The target is the mRNA-degrading endonuclease RelE of the RelBE toxin-antitoxin system, from Pseudonocardiaceae.

Target sequence: MTKLNHDASPSAYGVRMSEQAEKGLKQLRPERLADTAMSFIWNDLPSDPTEYGDYGRKLHGALTGKYSAKRKKFRIVYRITSNPDMIEILEIHPR

Starting nanobody, numbered sequentially along the chain: DVQLVESGGGLVQPGGSLRLSCAASESIFSKYLMAWYRQGPGEQRELVAVIAVRGLQFYADSVKGRFTISRDNAKNMVYLLMSNLRPEDTAVYYCNRSRYGPWGQGTQVTVSS

Predicted starting complex, target first:
Amino acid sequence: MTKLNHDASPSAYGVRMSEQAEKGLKQLRPERLADTAMSFIWNDLPSDPTEYGDYGRKLHGALTGKYSAKRKKFRIVYRITSNPDMIEILEIHPR
Amino acid sequence: DVQLVESGGGLVQPGGSLRLSCAASESIFSKYLMAWYRQGPGEQRELVAVIAVRGLQFYADSVKGRFTISRDNAKNMVYLLMSNLRPEDTAVYYCNRSRYGPWGQGTQVTVSS
């Protein structure tokens, strides 16, 4: 059973994008894929961006402290900060 | 402590234009993607447009080519220029840095002949 919180929205993470991530998003093809990626970043990932949510995985080694989320046609690399709660999108790549 | 105040709504005829404004507290505004949402009578709130800090924009299909989102980071303002308005654009419009709120009071746009 998927655990969803339909009735109460906790303070959600704000989203910031690095210059590299904005470039990667603009380069996704077809153009609708960029819309799909933005929708995921804005609407889905912030509900729980950690490894305990539906989407994120911790990265290791040289990428320790970062996360990856993979979708059918793209993946993103990001970090999570607090005070304030924020997701910083670092890279966006096609799959 | 972040406050969002939407303004610029009103009654307009089909084909008309309006510019909505969103004033935000200045402390963290320039770090976030900002969005406009709308909620029509009896409908769920829906995403209209998103703008990234450096100006990259996204639009719902229903408004592409008619609406333009912009931001002025020095003034902590986000704008939605609405052109060629249609009755189905009638809604309360909200701006936000998060899909989860908190939500302001919004600004009513009514498109009616």

All structures and outcomes described here were computed, and none was measured.

Step 1 changed binder Ser98 to Gly and Tyr100 to Arg, both in CDR3, and ranked lower than the starting design, the initial baseline. Ser98 had only grazed the target, whereas Tyr100 had rested against target Ala12, Pro46 and Ser47. The variant could not be placed reliably, so neither substitution could be singled out.

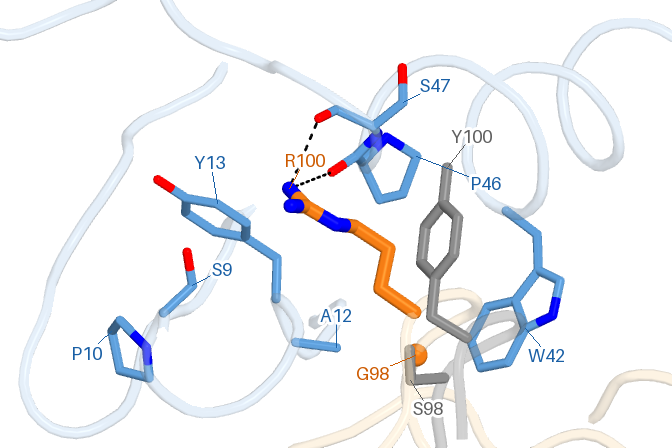
Ser98 to Gly and Tyr100 to Arg near target Ala12, Trp42 and Pro46, with old side chains in gray, new ones in orange and target residues in blue. Throughout, dashed lines are the polar contacts of just the one model drawn; the description keeps to bonds found in a majority of the models.

Step 2 paired Ala52 to Leu, in CDR2, with Tyr100 to Arg and came out behind in the prediction. Ala52 had sat just within reach of target Glu22. No dependable binding arrangement emerged to show how the larger leucine or the charged arginine fitted.

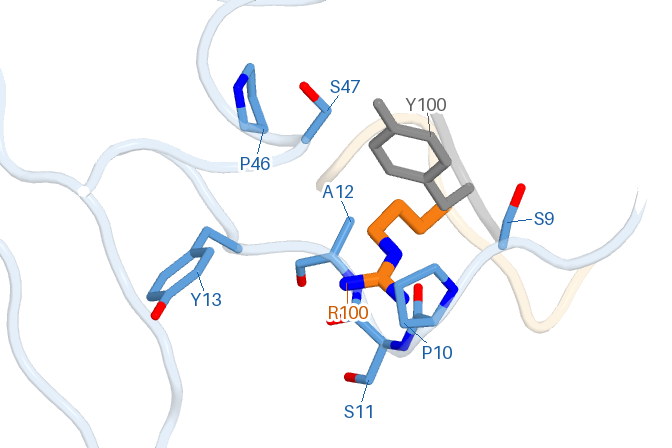
Tyr100 to Arg, with the variant overlaid on the earlier pose, near target Ala12, Pro46 and Ser47.

In step 3, Ala35 to Glu in CDR1 and Leu56 to Gly in CDR2 had a negative predicted effect. Ala35 had lain against target Trp42, and Leu56 against target Glu22, Leu25 and Lys26. The variant's placement was uncertain, but putting a charge against an aromatic ring and removing a packing side chain were both plausible costs.

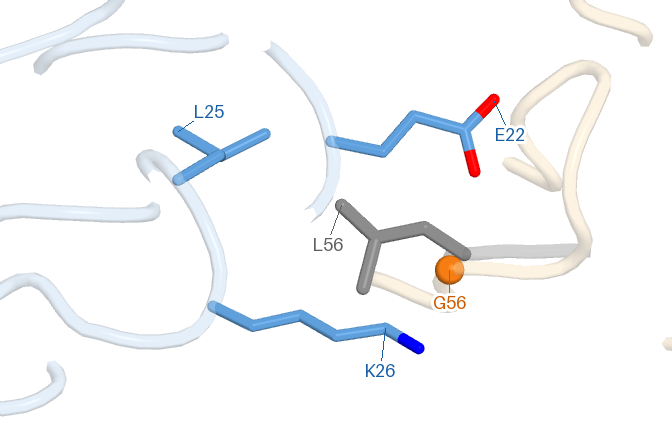
Leu56 to Gly beside target Glu22, Leu25 and Lys26.

Step 4, Ser98 to Glu with Arg99 to Ser, ranked lower. Arg99 had leaned on target Asn43 and hydrogen-bonded to its backbone, a reach that serine probably could not match. Without a trustworthy pose, that loss could not be separated from the added charge at position 98.

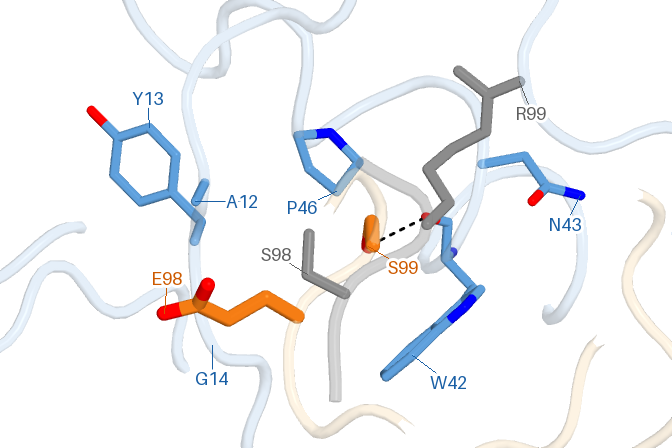
Ser98 to Glu and Arg99 to Ser near target Tyr13, Trp42 and Asn43.

Step 5 took Tyr32 to Arg in CDR1 and Tyr100 to Asp, and the predicted effect was negative. The tyrosines had covered target Gly14 and the patch around target Pro46, respectively. Replacing both rings with charged groups may have removed useful packing, though the variant had no well-defined position on the target.

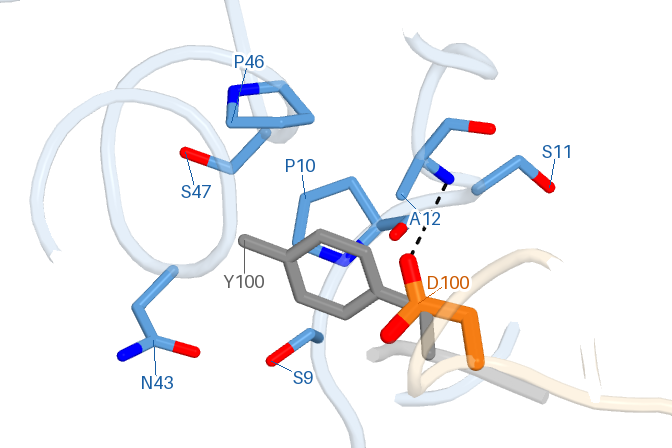
Tyr100 to Asp near target Ala12, Pro46 and Ser47.

Step 6 combined Leu33 to Asp, in CDR1, with Tyr100 to Arg and came out far ahead in the prediction. Leu33 had made a backbone-to-backbone hydrogen bond with target Val15 and touched target Val15, Arg16, Met17, Met38 and Trp42. Asp33 kept most of this, trading the packing against Met17 and Met38 for a hydrogen bond to the Met17 backbone. Arg100 retained the tyrosine's neighbors and added a hydrogen bond to the backbone of target Ser47.

A short carboxylate is well suited to accepting a bond from an exposed backbone NH, which may have outweighed the lost hydrophobic contact. Arg100 had also appeared in steps 1 and 2, hinting that Asp33 mattered more, although it was never tested alone. Both substitutions entered the baseline.

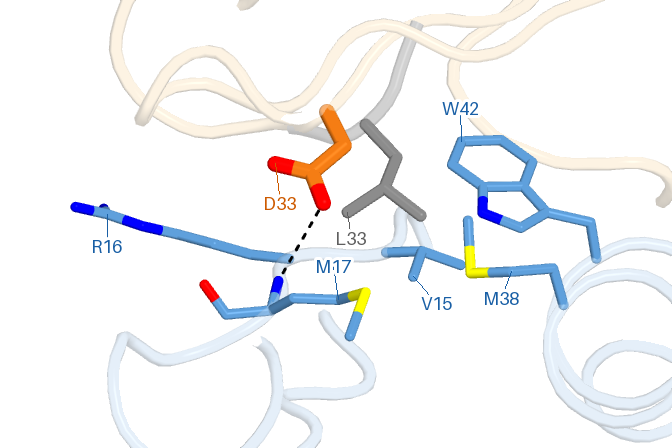
Leu33 to Asp among target Val15, Arg16, Met17, Met38 and Trp42.

Step 7, Ser30 to Thr and Tyr32 to Glu in CDR1, ranked much lower. Ser30 had brushed target Arg16, and Thr30 found no lasting partner. Tyr32 had spanned target Gly14, Pro84 and Met86 while hydrogen-bonding to the Asp85 backbone, but Glu32 only skimmed Met86. The binder shifted and its Asp33 lost the backbone bond to target Val15, suggesting that the ring had helped hold CDR1 in place.

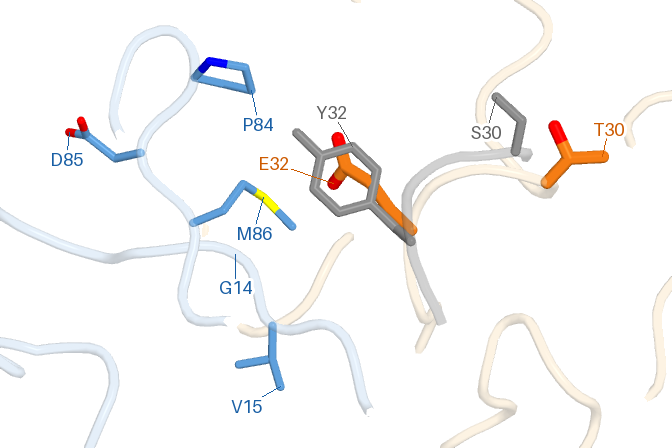
Ser30 to Thr and Tyr32 to Glu near target Gly14, Pro84, Asp85 and Met86.

Step 8 made a single substitution, Ala52 to Leu, and its predicted effect was positive. Where alanine had hardly reached target Glu22, leucine packed against both Glu22 and Met17, apparently filling spare room between the target's strand and helix. Binder Asp61 also gained a salt bridge to target Arg32, while binder Tyr32 lost its bond to target Asp85. Leu52 joined the baseline. Step 2 had included the same leucine without Asp33, so its value seemed to depend on context.

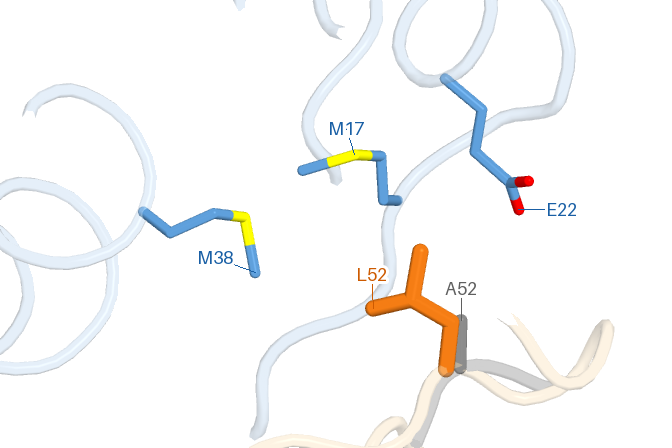
Ala52 to Leu beside target Met17, Glu22 and Met38.

With Asp33 to Asn and Arg100 to Tyr, step 9 came out far behind in the prediction. Asp33 had been hydrogen-bonded to the target backbone at Met17, and Arg100, by then, at Ser11. Asparagine is close to aspartate in shape but is neutral and a weaker acceptor. That may have mattered, but the variant yielded no reliable complex to confirm it.

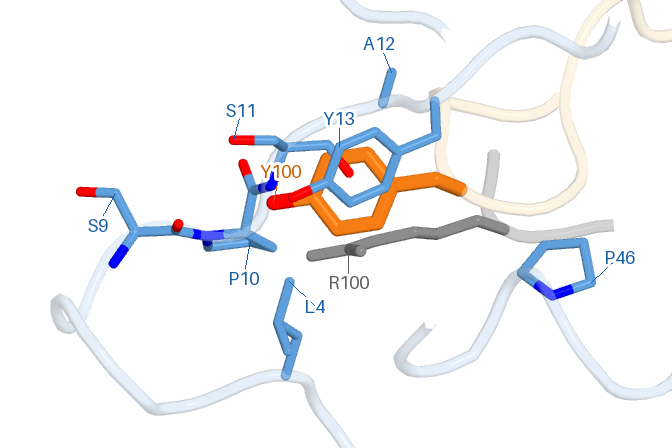
Arg100 to Tyr, with the variant overlaid on the earlier pose, near target Ser11, Tyr13 and Pro46.

Step 10 changed Val50 to Tyr in CDR2 and Ser98 to Gly, with a strongly negative predicted effect. Val50 had nestled against target Met38 and Trp42, and Ser98 had been hydrogen-bonded to the backbone of target Tyr13. The variant's placement was unresolved. Tyrosine may have been too bulky for the valine's space, and glycine had no hydroxyl to offer.

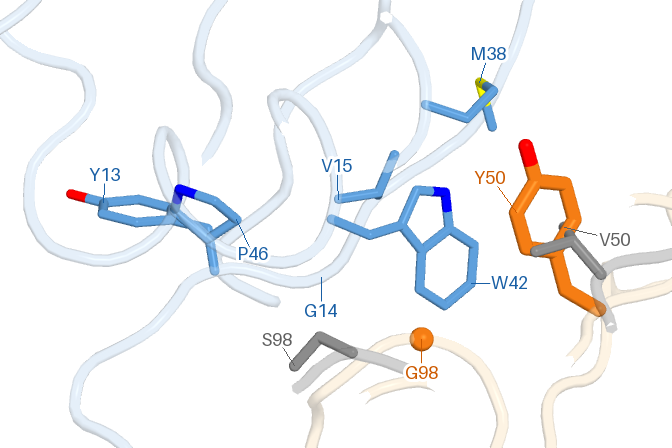
Val50 to Tyr and Ser98 to Gly near target Tyr13, Met38 and Trp42.

Step 11, Leu56 to Asp with Arg100 to Phe, ranked far lower. Leu56 had rested on target Lys26. Asp56 formed a salt bridge with that lysine but also sat near target Glu22, where repulsion may have offset the gain. Phe100 gave up the arginine's contacts with target Ser11, Tyr13 and Pro46 and only grazed Ala12. Either change could have driven the drop.

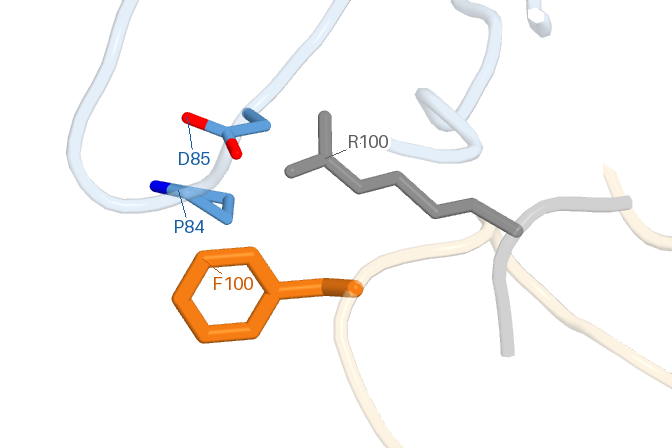
Arg100 to Phe, with the old binder overlaid on the new pose, shown with target Pro84 and Asp85.

In step 12, the CDR2 substitutions Val50 to Pro and Phe58 to Leu came out behind in the prediction. Pro50 still met target Met38 and Trp42, and Leu58 still met target Leu25 and Met38. Elsewhere, binder Tyr37 came away from target Trp42 and binder Arg97 lost its backbone bond to target Val15, while other contacts formed. The local contacts did not explain the result.

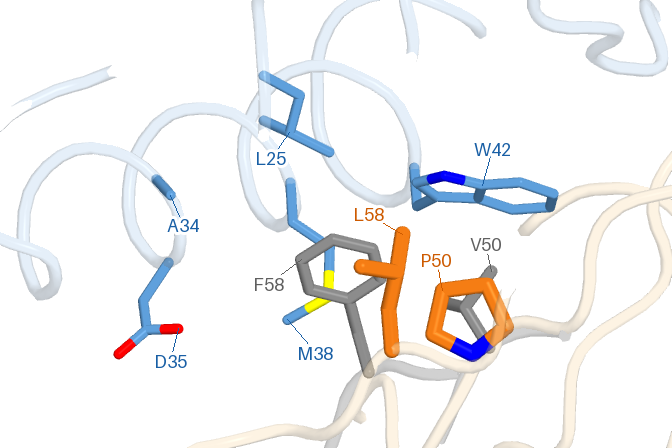
Val50 to Pro and Phe58 to Leu near target Leu25, Met38 and Trp42.

Step 13 joined Met34 to Phe, in CDR1, with Ser98 to Gly and ranked higher. Position 34 made only glancing contact with target Trp42 before and after. Gly98 lost the serine's bond to target Tyr13 and lay lightly along target Tyr13 to Val15 and Trp42. Binder Leu47 and Arg54 gained hydrogen bonds to target Asn43 and the Met17 backbone, respectively, and binder Phe58 reached target Asp35, although binder Asp33 lost its bond to target Val15.

The benefit was probably indirect, since position 34 usually faces the nanobody's core and glycine lets a loop bend more freely. Gly98 had also featured in steps 1 and 10, and neither substitution was isolated. The pair was carried into the baseline.

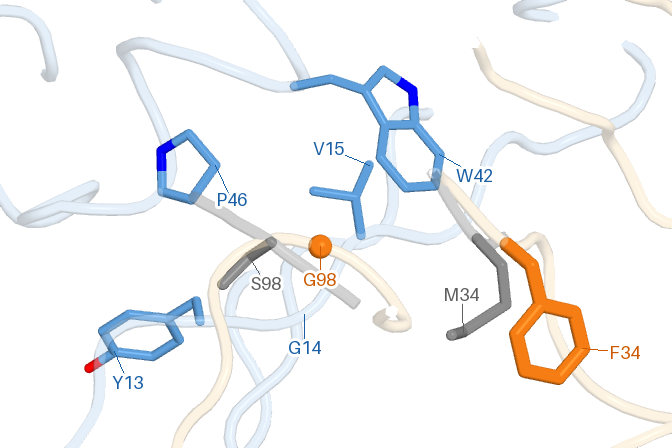
Met34 to Phe and Ser98 to Gly near target Tyr13, Gly14, Val15 and Trp42.

For step 14, Tyr32 to Glu with Arg54 to Val in CDR2, the predicted effect was negative. Glu32 exchanged packing against target Arg16 and Met86 for a salt bridge with Arg16. Arg54 had bonded to the target's Met17 backbone, lain along Glu19 and formed a salt bridge with Glu22, whereas Val54 scarcely reached Glu22. The new charge pair seemed too little to replace both the ring and a long, positive side chain on this acidic patch.

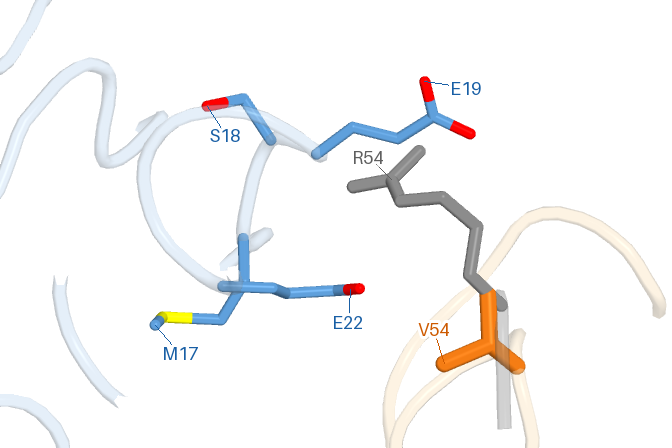
Arg54 to Val near target Met17, Glu19 and Glu22.

Step 15 took Asp33 to Val and Arg100 to Lys and ranked much lower. Valine had no side-chain acceptor to replace the aspartate's bond to target Met17. Lysine kept the charge of Arg100, which had paired backbones with target Tyr13 and touched Pro84. No credible pose was obtained, so position 33 was a likely but unproven cause.

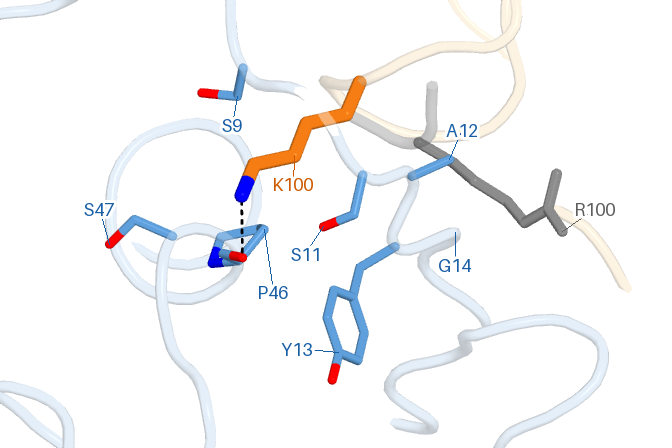
Arg100 to Lys near target Ala12, Tyr13 and Gly14.

Step 16 tested Arg100 to Tyr alone and came out about level in the prediction, leaving the baseline unchanged. Tyr100 kept the backbone bond to target Tyr13 and the contact with Pro84, and also touched Gly14 and Asp85. A positive charge therefore appeared dispensable here. This pointed toward Asp33 as the important residue in steps 6 and 9, although those had different baselines.

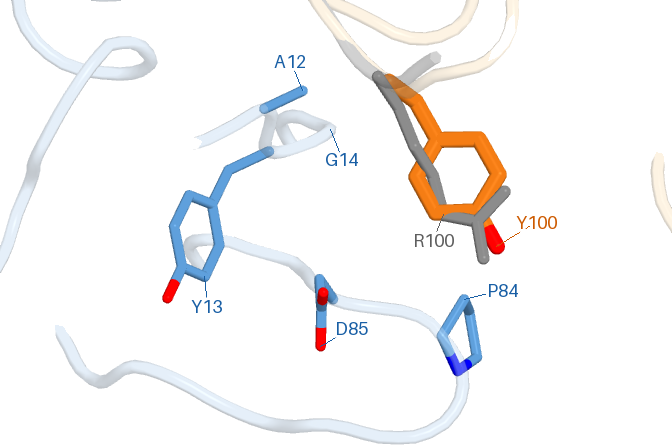
Arg100 to Tyr beside target Tyr13, Gly14, Pro84 and Asp85.

Step 17, Phe58 to Leu alone, had a large negative predicted effect. The phenyl ring had stretched across target Asp35, Met38 and Ser39, while leucine reached only Met38. Binder Arg54 lost its salt bridge to target Glu22 and binder Leu47 its bond to target Asn43, even as binder Asp33 regained its bond to target Val15. The broad ring apparently steadied the binder on this helix, so Leu58 may also have contributed to the drop in step 12.

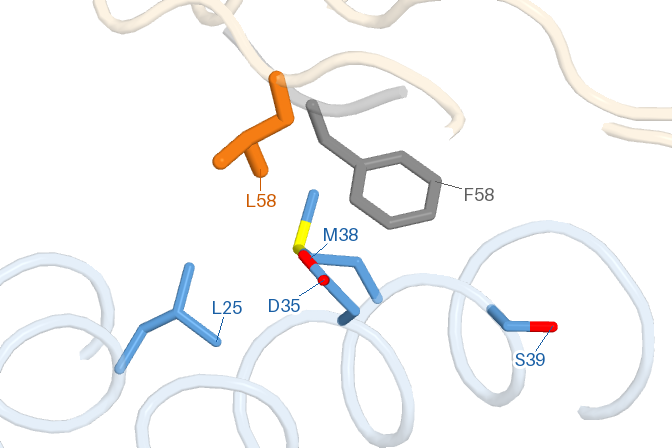
Phe58 to Leu near target Asp35, Met38 and Ser39.

The best design overall came from step 13 and carried Leu33 to Asp, Met34 to Phe, Ala52 to Leu, Ser98 to Gly and Tyr100 to Arg. It ranked far higher than the start, with a confidently predicted interface.

Final sequence: DVQLVESGGGLVQPGGSLRLSCAASESIFSKYDFAWYRQGPGEQRELVAVILVRGLQFYADSVKGRFTISRDNAKNMVYLLMSNLRPEDTAVYYCNRGRRGPWGQGTQVTVSS

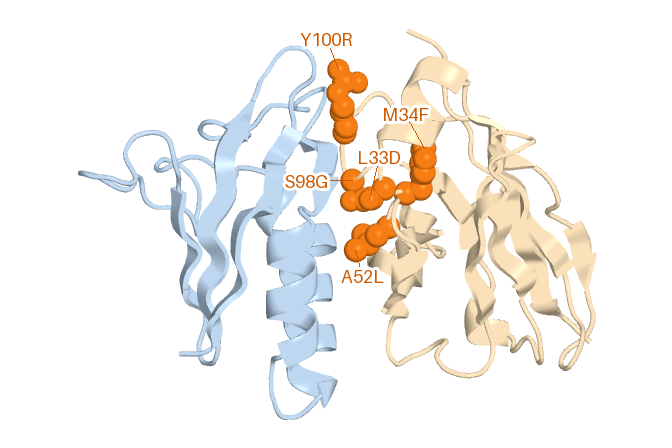
The final complex, with the target in pale blue, the binder in pale orange and side chains that differ from the start as orange spheres.

Taken together, the predictions favored a binder that covered target Met38 and Trp42 while hydrogen-bonding along the strand from target Tyr13 to Met17. The cover came mainly from binder Ala35, Leu47, Val50 and Phe58, and the strand bonds from binder Asp33, Arg54 and the backbones of Arg97, Arg99 and Arg100. The clearest preferences, each tested alone, were a broad aromatic ring at binder position 58 and leucine over alanine at 52. Position 100 accepted arginine or tyrosine about equally.

Evidence from paired substitutions favored aspartate at binder position 33, tyrosine at 32, leucine at 56, arginine at 54 facing target Glu22, and Phe34 together with Gly98. The predictions argued against shrinking Phe58 and, less directly, against bulk or proline at 50, acidic side chains at 32, 35 or 56, and shortening Arg54 or Arg99. Variants that gained a salt bridge at the expense of existing contacts, as in steps 11 and 14, ranked lower.